Fitting a helical minibinder to tRNA N6-adenosine threonylcarbamoyltransferase

The binder covers a mostly helical surface of its target, tRNA N6-adenosine threonylcarbamoyltransferase. Leucine, valine, alanine and aromatic side chains make up much of this patch, with charged residues and loops around its edges. The binder has 65 residues, arranged as two helices joined by a loop.

Target sequence: MADAVILGIESSCDETAAAVIRNGAEILSSVVFSQIYTHMRYGGVVPELASREHLKAIVPVVRQAVEDAGQSYDKIDAIAVTRGPGLAGALLVGVSYAKALSFALDKPLIGVNHLEGHIHVVLLEQKQQGVGEIQFPVLALVVSGGHTHLYLAEKKDAGWTYRDVGHTRDDAAGEAYDKVAKLLGLGYPGGPILDGLAKHGDPRAVRFPFAQIKHRDRNPQNRHEDDDARVDFSYSGIKTAVLRYVETHEMKAAIEARRTALKEIEKPSQDDYLRVCDRQTLDLIASFQRAVVNDLVSKALHAAAENNAATLLVTGGVAANSELRETFERRAGELGLPVYFPSRPLSTDNAAMIAAAAYPRFLSGEFAAPDLSAEANLRLR

Starting binder: MDKKYKLAMKIVKNLLKEFDDFLEEIAKDEDFDEKDYKKFEKRVEKKEKKLQKKFNKEFKELKKI

In silico complex, binder last:
């Protein structure tokens, strides 16, 4: 069987990435250009800055990925590109470049859903490690700065099918981390910063009520079996609760002092962040993280039980959170439910996941039409 | 391949230059805040769709060569 060499391109948010994958699993190269320092002073991704950074990076990043793979462009069998969801301008850069490259090389083009990429990257690493096959149905939690979604995945002849069993109604979990970090006078990206600080606080010092129970059984005649299986998230409220705590405990002076101290440090370390946080701030951060982690884990496990999932996958940039991984491993283990995470380098946005997700369509010959377009709000179903 | 690549990349570079000019215009008018992101989301989506149509038209003409 001849090798299948796929070039993947990812540009949906704040990373410009390209990767070359052999046979859907062997990473020959993975190049990621992160915009982290461009966005740090703003406390989150700024869409026009993201798009402009992609414009600068797309050609060198793709060239480096092909070179690092020890390949030439004529050895590429197909080009895979993220078509959505994501930032419209960022997606435009990647899709336009991939179409031009597909034309120039006379090679097929495959459009990939970004969320499907995050799910498939876990499968890619399992194949590399020689682990046995994942058992279906799979409940996948995709959790990142832009997404908080639960999908039930089932195996079909030509690949997987997906059903949305829940998603955030407002802020994504990673977005909440970024906003809280900004609010507390810390930096970007908020996830790693707050995760590191949370280890030093009392997670029970501040109560954040998440208990929003749907009372479908208050009226049994209105009860629907599908309502039991669907689980949605909402994280804008916990940010508001943190803001209220800051105001009622008069923390603004401490926050401004923290901003001033951190301004003088070009690239703060975790120790730099720790030094500028008082006990109250550390306890607030630890309590915030515990509340978010417990909500994600409890809802994912509930959805897994209601959908008879045989396997749990937890992926996306927030899946790198240490308390989240530890809590999932412990709680899923108590239930005998296997849980898998990507390695930390592959949990954030990358192009290897895009090439991996494209492989089944390459094998079946399902290629993009010439008018493939970016879709900022593309759904995974 | 080299000639086809250069022709295709000229179209892409021109399209992306037009988009970069649009983004620079937006940046002059705005503070970078959460509200400002949502305020311009519609404008960016409109421009993106127009550029996609323009790209597809120019690329279709290129494929005739």
């Amino acid at each position: 069987m001849a090798d299948a060499v796929i070039l993947g391109i990812e540009s949906s948010c704040d990373e410009t990435a390209a990767a070359v994958i052999r046979n859907g699993a062997e990473i020959l190269s993975s190049v990621v250009f992160s915009q982290i320092y461009t966005h740090m002073r703003y406390g989150g991704v700024v869409p026009e800055l993201a798009s402009r950074e992609h414009l600068k990076a797309i050609v060198p990043v793709v060239r480096q990925a092909v070179e690092d793979a020890g390949q030439s462009y004529d050895k590429i069998d197909a080009i895979a590109v993220t078509r959505g969801p994501g930032l419209a301008g960022a997606l435009l850069v990647g899709v336009s470049y991939a179409k031009a490259l597909s034309f120039a090389l006379d090679k097929p083009l495959i459009g990939v859903n970004h969320l499907e990429g995050h799910i498939h990257v876990v499968l890619l690493e399992q194949k590399q490690q020689g682990v046995g096959e994942i058992q279906f149905p799979v409940l996948a939690l995709v959790v990142s700065g832009g997404h908080t979604h639960l999908y039930l995945a089932e195996k079909k002849d030509a690949g997987w099918t997906y059903r949305d069993v829940g998603h955030t109604r407002d802020d994504a979990a990673g977005e909440a981390y970024d906003k809280v970090a900004k609010l507390l006078g810390l930096g970007y990206p908020g996830g790693p910063i707050l995760d590191g600080l949370a280890k030093h606080g009392d997670p029970r010092a501040v109560r954040f009520p998440f208990a929003q129970i749907k009372h479908r059984d208050r009226n049994p005649q209105n009860r629907h079996e599908d309502d039991d299986a669907r689980v949605d998230f909402s994280y804008s409220g916990i940010k508001t609760a943190v803001l209220r705590y800051v105001e009622t405990h008069e923390m603004k002076a401490a926050i401004e002092a923290r901003r001033t101290a951190l301004k003088e440090i070009e690239k703060p370390s975790q120790d730099d962040y720790l030094r500028v946080c008082d006990r109250q701030t550390l306890d607030l951060i630890a309590s915030f993280q515990r509340a978010v982690v417990n909500d994600l884990v409890s809802k994912a496990l509930h959805a897994a039980a209601e959908n008879n999932a045989a396997t749990l996958l937890v992926t996306g940039g927030v899946a790198a959170n240490s308390e989240l991984r530890e809590t999932f491993e412990r709680r899923a283990g108590e239930l005998g439910l296997p849980v898998y995470f990507p390695s930390r380098p592959l949990s954030t946005d990358n192009a290897a996941m895009i090439a991996a997700a494209a492989y089944p369509r390459f094998l079946s010959g399902e290629f993009a039409a010439p008018d493939l377009s970016a879709e900022a709000n593309l759904r995974l179903r | 391949m080299d000639k086809k690549y250069k022709l295709a990349m000229k179209i892409v570079k021109n399209l992306l230059k037009e988009f970069d000019d649009f983004l620079e215009e937006i940046a002059k008018d705005e503070d970078f805040d959460e509200k400002d992101y949502k305020k311009f989301e519609k404008r960016v989506e409109k421009k993106e769709k127009k550029l996609q149509k323009k790209f597809n038209k120019e690329f279709k003409e290129l494929k005739k060569i």

All the structures and outcomes here are computed predictions, and none comes from a binding experiment.

In the starting model, the binder's first helix runs from target Phe103 at one end of the patch, past Leu92, to Arg52 at the other, and the second helix lies alongside it. Every mutation is in the binder. Each mutant is built on and compared with the best design so far, called the parent.

1. What is Tyr5Phe likely to do to binding? Result: Likely nothing. Tyr5, in the first helix, rests against target Leu101 and Ala104, and phenylalanine keeps both contacts. Binder Asp20 also gains a backbone hydrogen bond with target Arg52, without evident benefit. The ring seems to be enough at position 5, with little need for the hydroxyl. The parent stays.

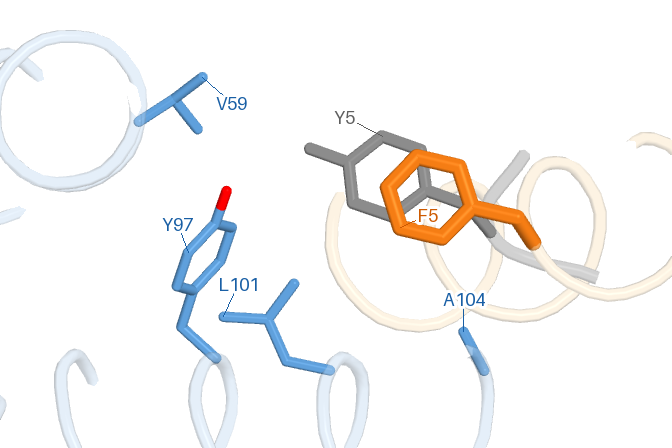
Tyr5Phe beside target Tyr97, Leu101 and Ala104, with the old side chain in gray, the new one in orange and target residues in blue. Throughout, dashed lines are the polar contacts of just the one model drawn; some don't hold up in repeat predictions, and the text doesn't count them.

2. Is predicted binding preserved, improved or reduced following Lys4Ile? Result: Preserved. Lys4, near the start of the first helix, leans on target Phe103. The shorter, branched isoleucine makes no lasting contact with the target, while binder Met9 picks up target Ala100. In this parent, the lysine's contact appears dispensable or easily offset. The mutation is not kept.

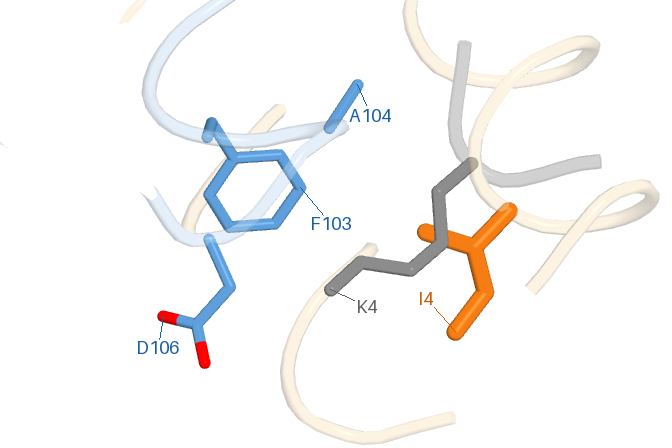
Lys4Ile with target Phe103, Ala104 and Asp106.

3. Suppose Glu24Phe were introduced. What would happen to binding? Result: Probably little change at all. Glu24, late in the first helix, only grazes target Arg52, and phenylalanine merely brushes Arg52 and Glu48 of the target. The ring probably finds too little surface to bury. Elsewhere, binder Leu16 reaches target Leu92 and binder Gln52 hydrogen-bonds to target Ser373, but the parent is unchanged.

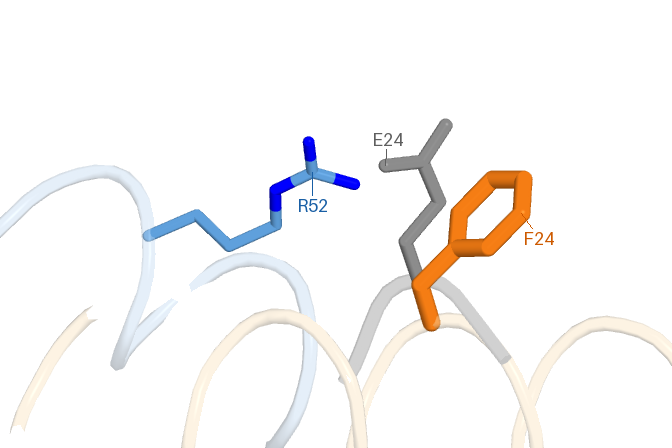
Glu24Phe with target Arg52.

4. Is the Gln52Leu mutant predicted to bind more strongly? Result: No, it appears to bind more weakly. Gln52, in the second helix, lies against target Leu92, which might seem a good partner for another leucine. The mutant cannot be placed reliably on the target, however, so its contacts are unknown. One possibility is that the position needs an amide for the nearby target loop around Ser373. Gln52 stays.

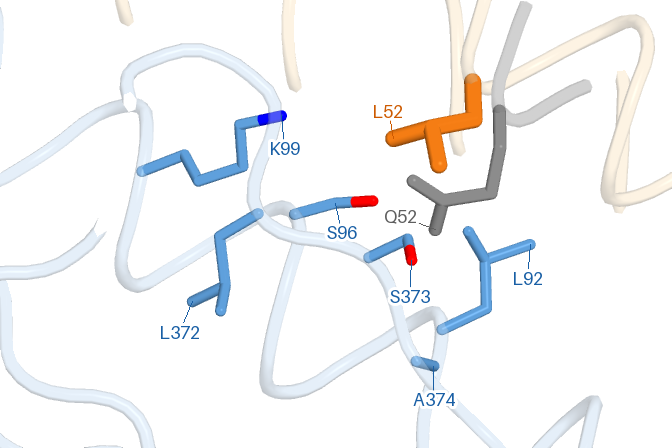
Gln52Leu with target Leu92, Lys99, Ser373 and Ala374.

5. What are Glu45Val and Glu48Arg together likely to do to binding? Result: Likely enhance it. Both sit in the second helix. Glu45 skims target Ala88, Ala376 and Asn377, whereas valine has no consistent partner. Arg48 keeps the glutamate's contacts with target Ala88 and Leu92 and adds a hydrogen bond to the backbone of Ala374, something a long hydrogen-bond donor is well suited to. Nearby contacts shift too, with binder Val44 meeting target Glu48. The arginine is a plausible source of the gain, but the two mutations are not tested apart. This mutant becomes the parent.

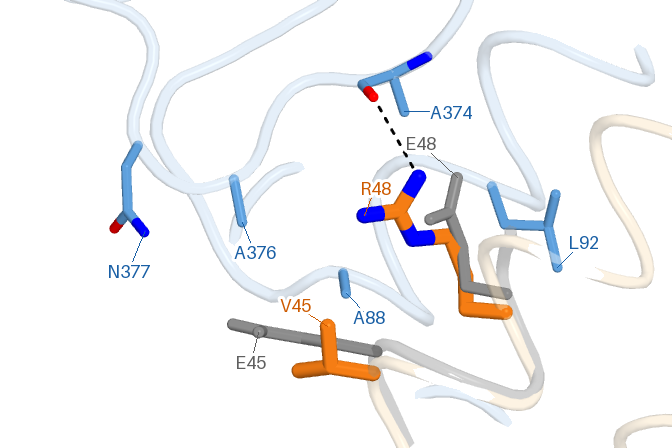
Glu48Arg and Glu45Val with target Ala88, Leu92, Ala374, Ala376 and Asn377.

6. Is binding expected to be preserved, improved or reduced following Asn56Gly? Result: Reduced. In the parent, Asn56 of the second helix hydrogen-bonds to target Lys99, Ser373 and the backbone of Asp371. Glycine has no side chain to make these bonds and also tends to loosen helices. Either effect could explain why the mutant has no dependable modelled position on the target. Asn56 is retained.

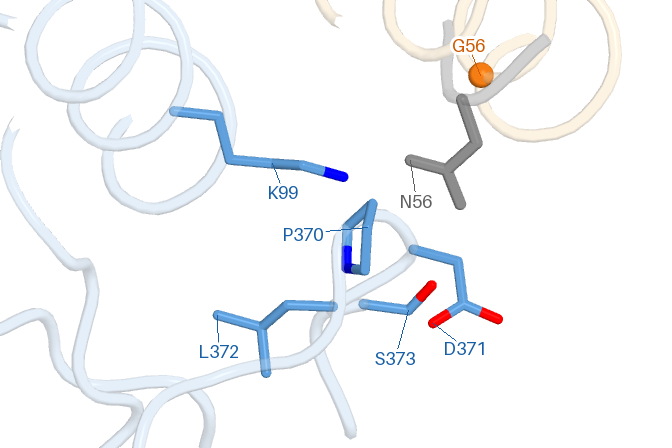
Asn56Gly, with the mutant superposed on the parent's pose, beside target Lys99, Asp371 and Ser373.

7. Suppose Ala8Leu and Asp20Gln were introduced together. What would happen to binding? Result: It would probably weaken greatly. In the first helix, Ala8 fits against target Ala100 and Phe103, and Asp20 forms a salt bridge with target Arg52. The mutant yields no trustworthy complex. Leucine may crowd the space that alanine fills, and neutral glutamine gives up the charge pairing, but either or both could be responsible. Neither is kept.

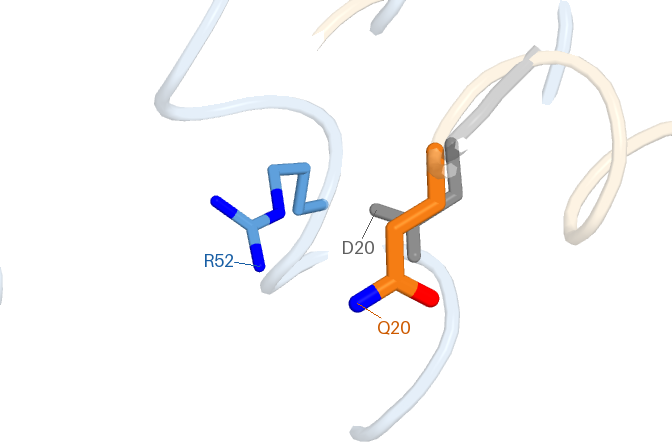
Asp20Gln, with the mutant superposed on the parent's pose, beside target Arg52.

8. Is the Lys4Ser mutant predicted to bind more strongly? Result: No, it appears to bind far more weakly. In the current parent, Lys4 lies against target Phe103 and Ala104 and hydrogen-bonds to the Phe103 backbone. Serine is probably too short to do the same, and the mutant's placement is uncertain. Isoleucine was tolerated in an earlier parent that lacked this bond, so the lysine's value may depend on the rest of the design. The parent stays.

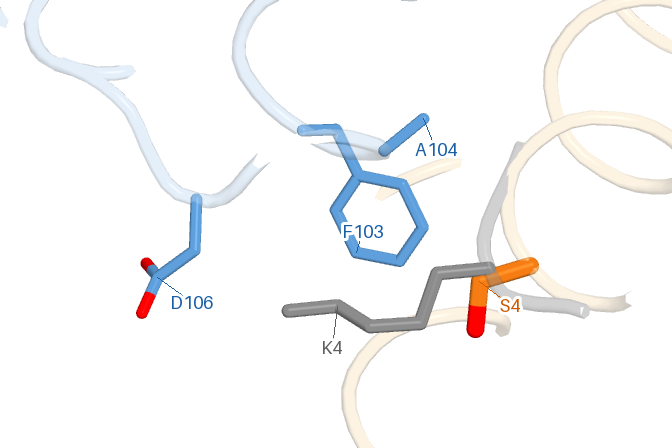
Lys4Ser with target Phe103, Ala104 and Asp106.

9. What is Lys4Met likely to do to binding? Result: Likely diminish it sharply. Methionine has much of lysine's length but no amino group to donate a hydrogen bond to the backbone of target Phe103. Again, no reliable arrangement emerges. Taken with the serine mutant, this suggests that this parent needs both reach and a polar tip at position 4. Lys4 remains.

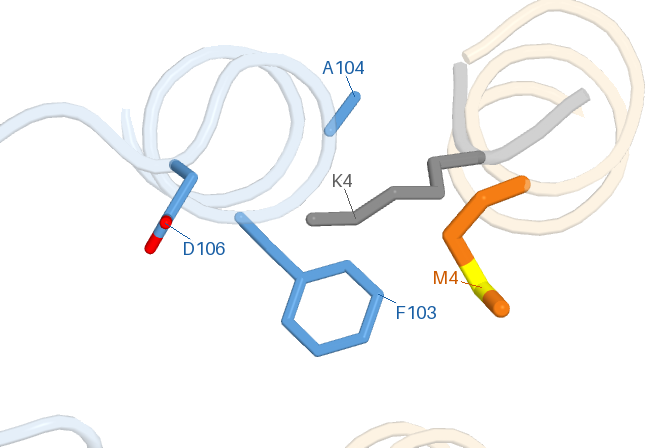
Lys4Met with target Phe103, Ala104 and Asp106.

10. Is predicted binding preserved, improved or reduced following Val45Asp? Result: Improved, by a large margin. Val45 has no regular contact with the target, and aspartate only grazes target Ala88 and Ala376, which hardly explains so large a gain. Farther along the helix, binder Gln52 settles against target Leu92 and hydrogen-bonds to the Ala374 backbone. Aspartate may help indirectly, perhaps by steadying binder Arg48 one turn away. The new parent carries Asp45 and Arg48.

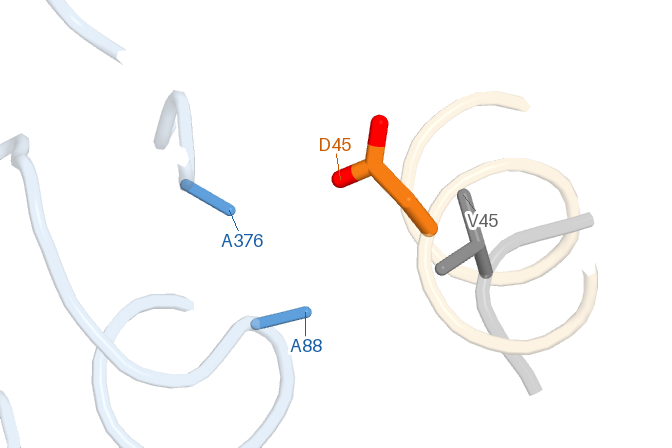
Val45Asp with target Ala88 and Ala376.

11. Suppose Glu30Met were introduced. What would happen to binding? Result: Probably little change at all. Position 30 lies in the loop between the binder's helices, and neither side chain holds a contact with the target. Trading a charge for a hydrophobic group presumably matters little so far from the interface. Glu30 stays.

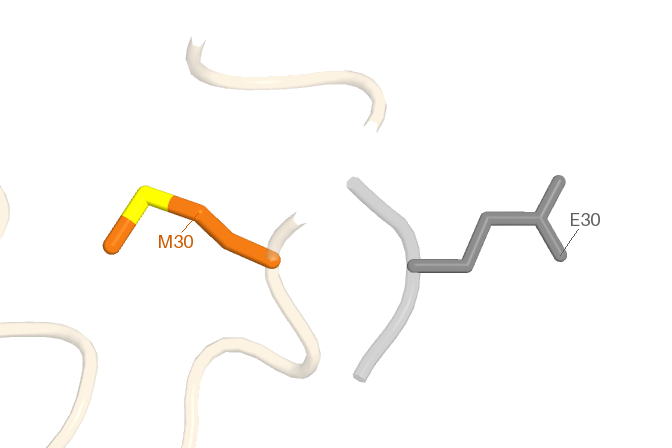
Glu30Met, with the parent superposed on the mutant's pose and no target residue near enough to draw.

12. Is the mutant with Glu30Asp and Arg48His predicted to bind more strongly? Result: No, it appears to bind far more weakly. Position 30 remains out of contact. His48 still touches target Ala88, Leu92 and Ala374, but its hydrogen bond goes to the backbone of Ala88 instead of Ala374. Losing arginine's reach and charge is the likelier cause, given that position 30 accepted methionine, though the paired mutations leave this unproven. Both are dropped.

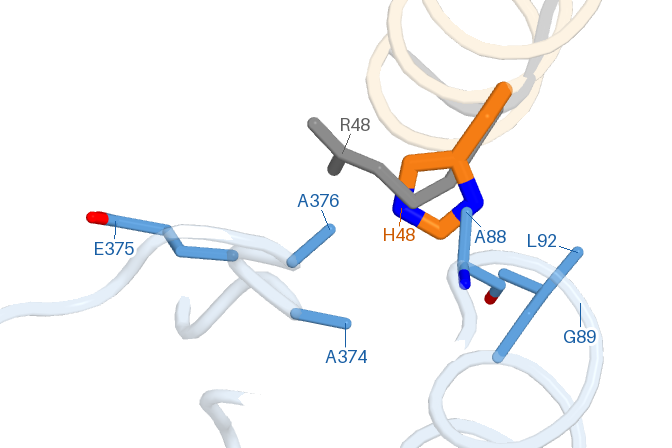
Arg48His with target Ala88, Leu92 and Ala374.

13. What is Leu16Tyr likely to do to binding? Result: Likely enhance it. Leu16, midway along the first helix, touches target Leu55, Leu92 and Val93. Tyrosine gives up Leu92, keeps the other two, reaches Ile58 and hydrogen-bonds to the Val93 backbone. A ring with a polar tip seems to suit a hydrophobic site that also offers a backbone partner. Elsewhere, binder Phe32 meets target Glu48, and binder Glu34 forms a salt bridge with target Lys179, though it also nears the like-charged Glu175. Binder Ala8 loses target Phe103. Tyr16 joins the parent.

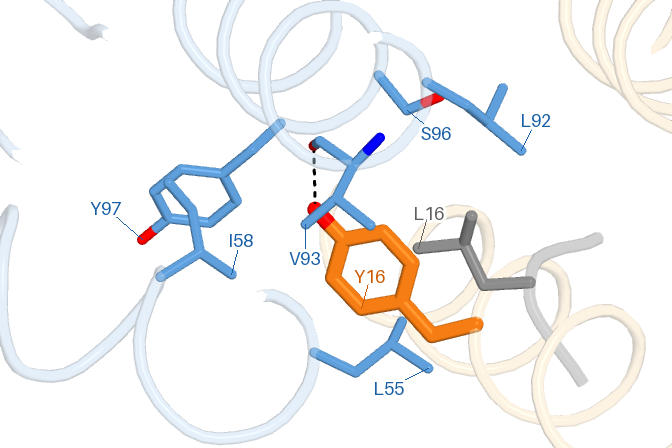
Leu16Tyr with target Leu55, Ile58, Leu92 and Val93.

14. Is binding expected to be preserved, improved or reduced following Ala27Met? Result: Reduced. Ala27, at the end of the first helix, sits against target Glu48. Methionine keeps that contact and adds Leu49, but binder Phe32 loses target Val46, and binder Glu34 parts from both Lys179 and Glu175. The bulkier side chain may push this end of the binder away, costing more than it adds. Ala27 stays.

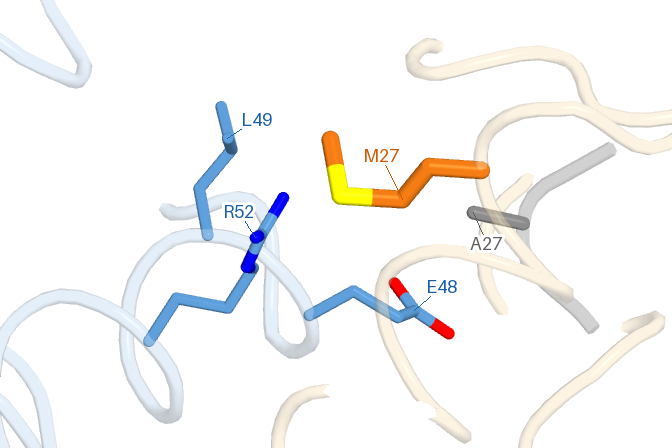
Ala27Met with target Glu48, Leu49 and Arg52.

15. Suppose Leu62Phe were introduced. What would happen to binding? Result: Probably little change at all. Near the end of the second helix, leucine and phenylalanine both rest on target Phe103. Binder Ala8 gains target Ala100 and Ala104, while binder Phe32 loses target Glu48. Either hydrophobic side chain seems adequate here, and the parent is retained.

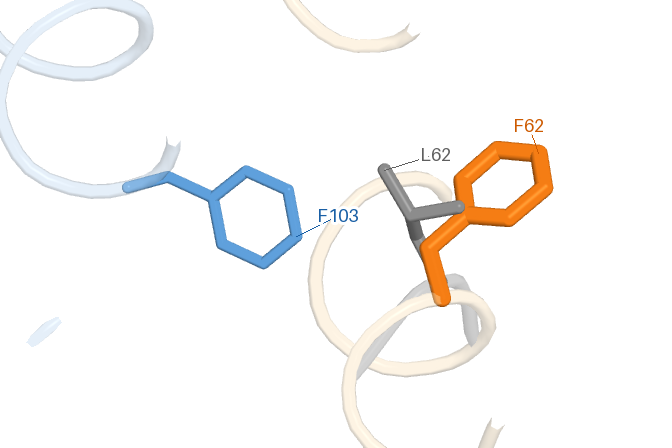
Leu62Phe with target Phe103.

The best design overall is the parent from mutant 13. It differs from the start by Leu16Tyr, Glu45Asp (by way of valine) and Glu48Arg. It is predicted to bind far better than the starting binder, and its interface is modelled with confidence.

Final binder: MDKKYKLAMKIVKNLYKEFDDFLEEIAKDEDFDEKDYKKFEKRVDKKRKKLQKKFNKEFKELKKI

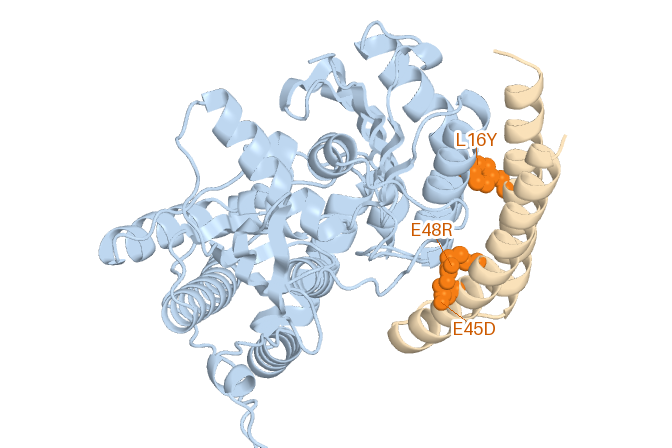
The whole final complex, with the target in pale blue, the binder in pale orange and the side chains that differ from the start as orange spheres.

The predictions favor a binder that covers this target's hydrophobic patch and adds well-placed hydrogen bonds, often to the target's backbone. In the model, binder Met9, Val12, Leu15, Phe19, Leu23, Phe55 and Phe59 supply much of the nonpolar cover, although none was mutated. Position 16 does better with tyrosine than leucine, reaching target Ile58 and the Val93 backbone. Position 5 accepts either tyrosine or phenylalanine, and position 62 either leucine or phenylalanine.

Along the second helix, the favored residues are polar: aspartate at 45, arginine at 48 and glutamine at 52, the last two bonding to target Ala374, and asparagine at 56 facing target Lys99. On the first helix, the predictions support keeping Lys4 for the Phe103 backbone and, less certainly, small Ala8 and the Asp20 salt bridge with target Arg52. They argue against bulk at position 27, leucine at 52, glycine at 56, serine or methionine at 4, and probably histidine at 48. The hydrophobic side chains tried at positions 24 and 30, which have little or no target within reach, bring no predicted gain.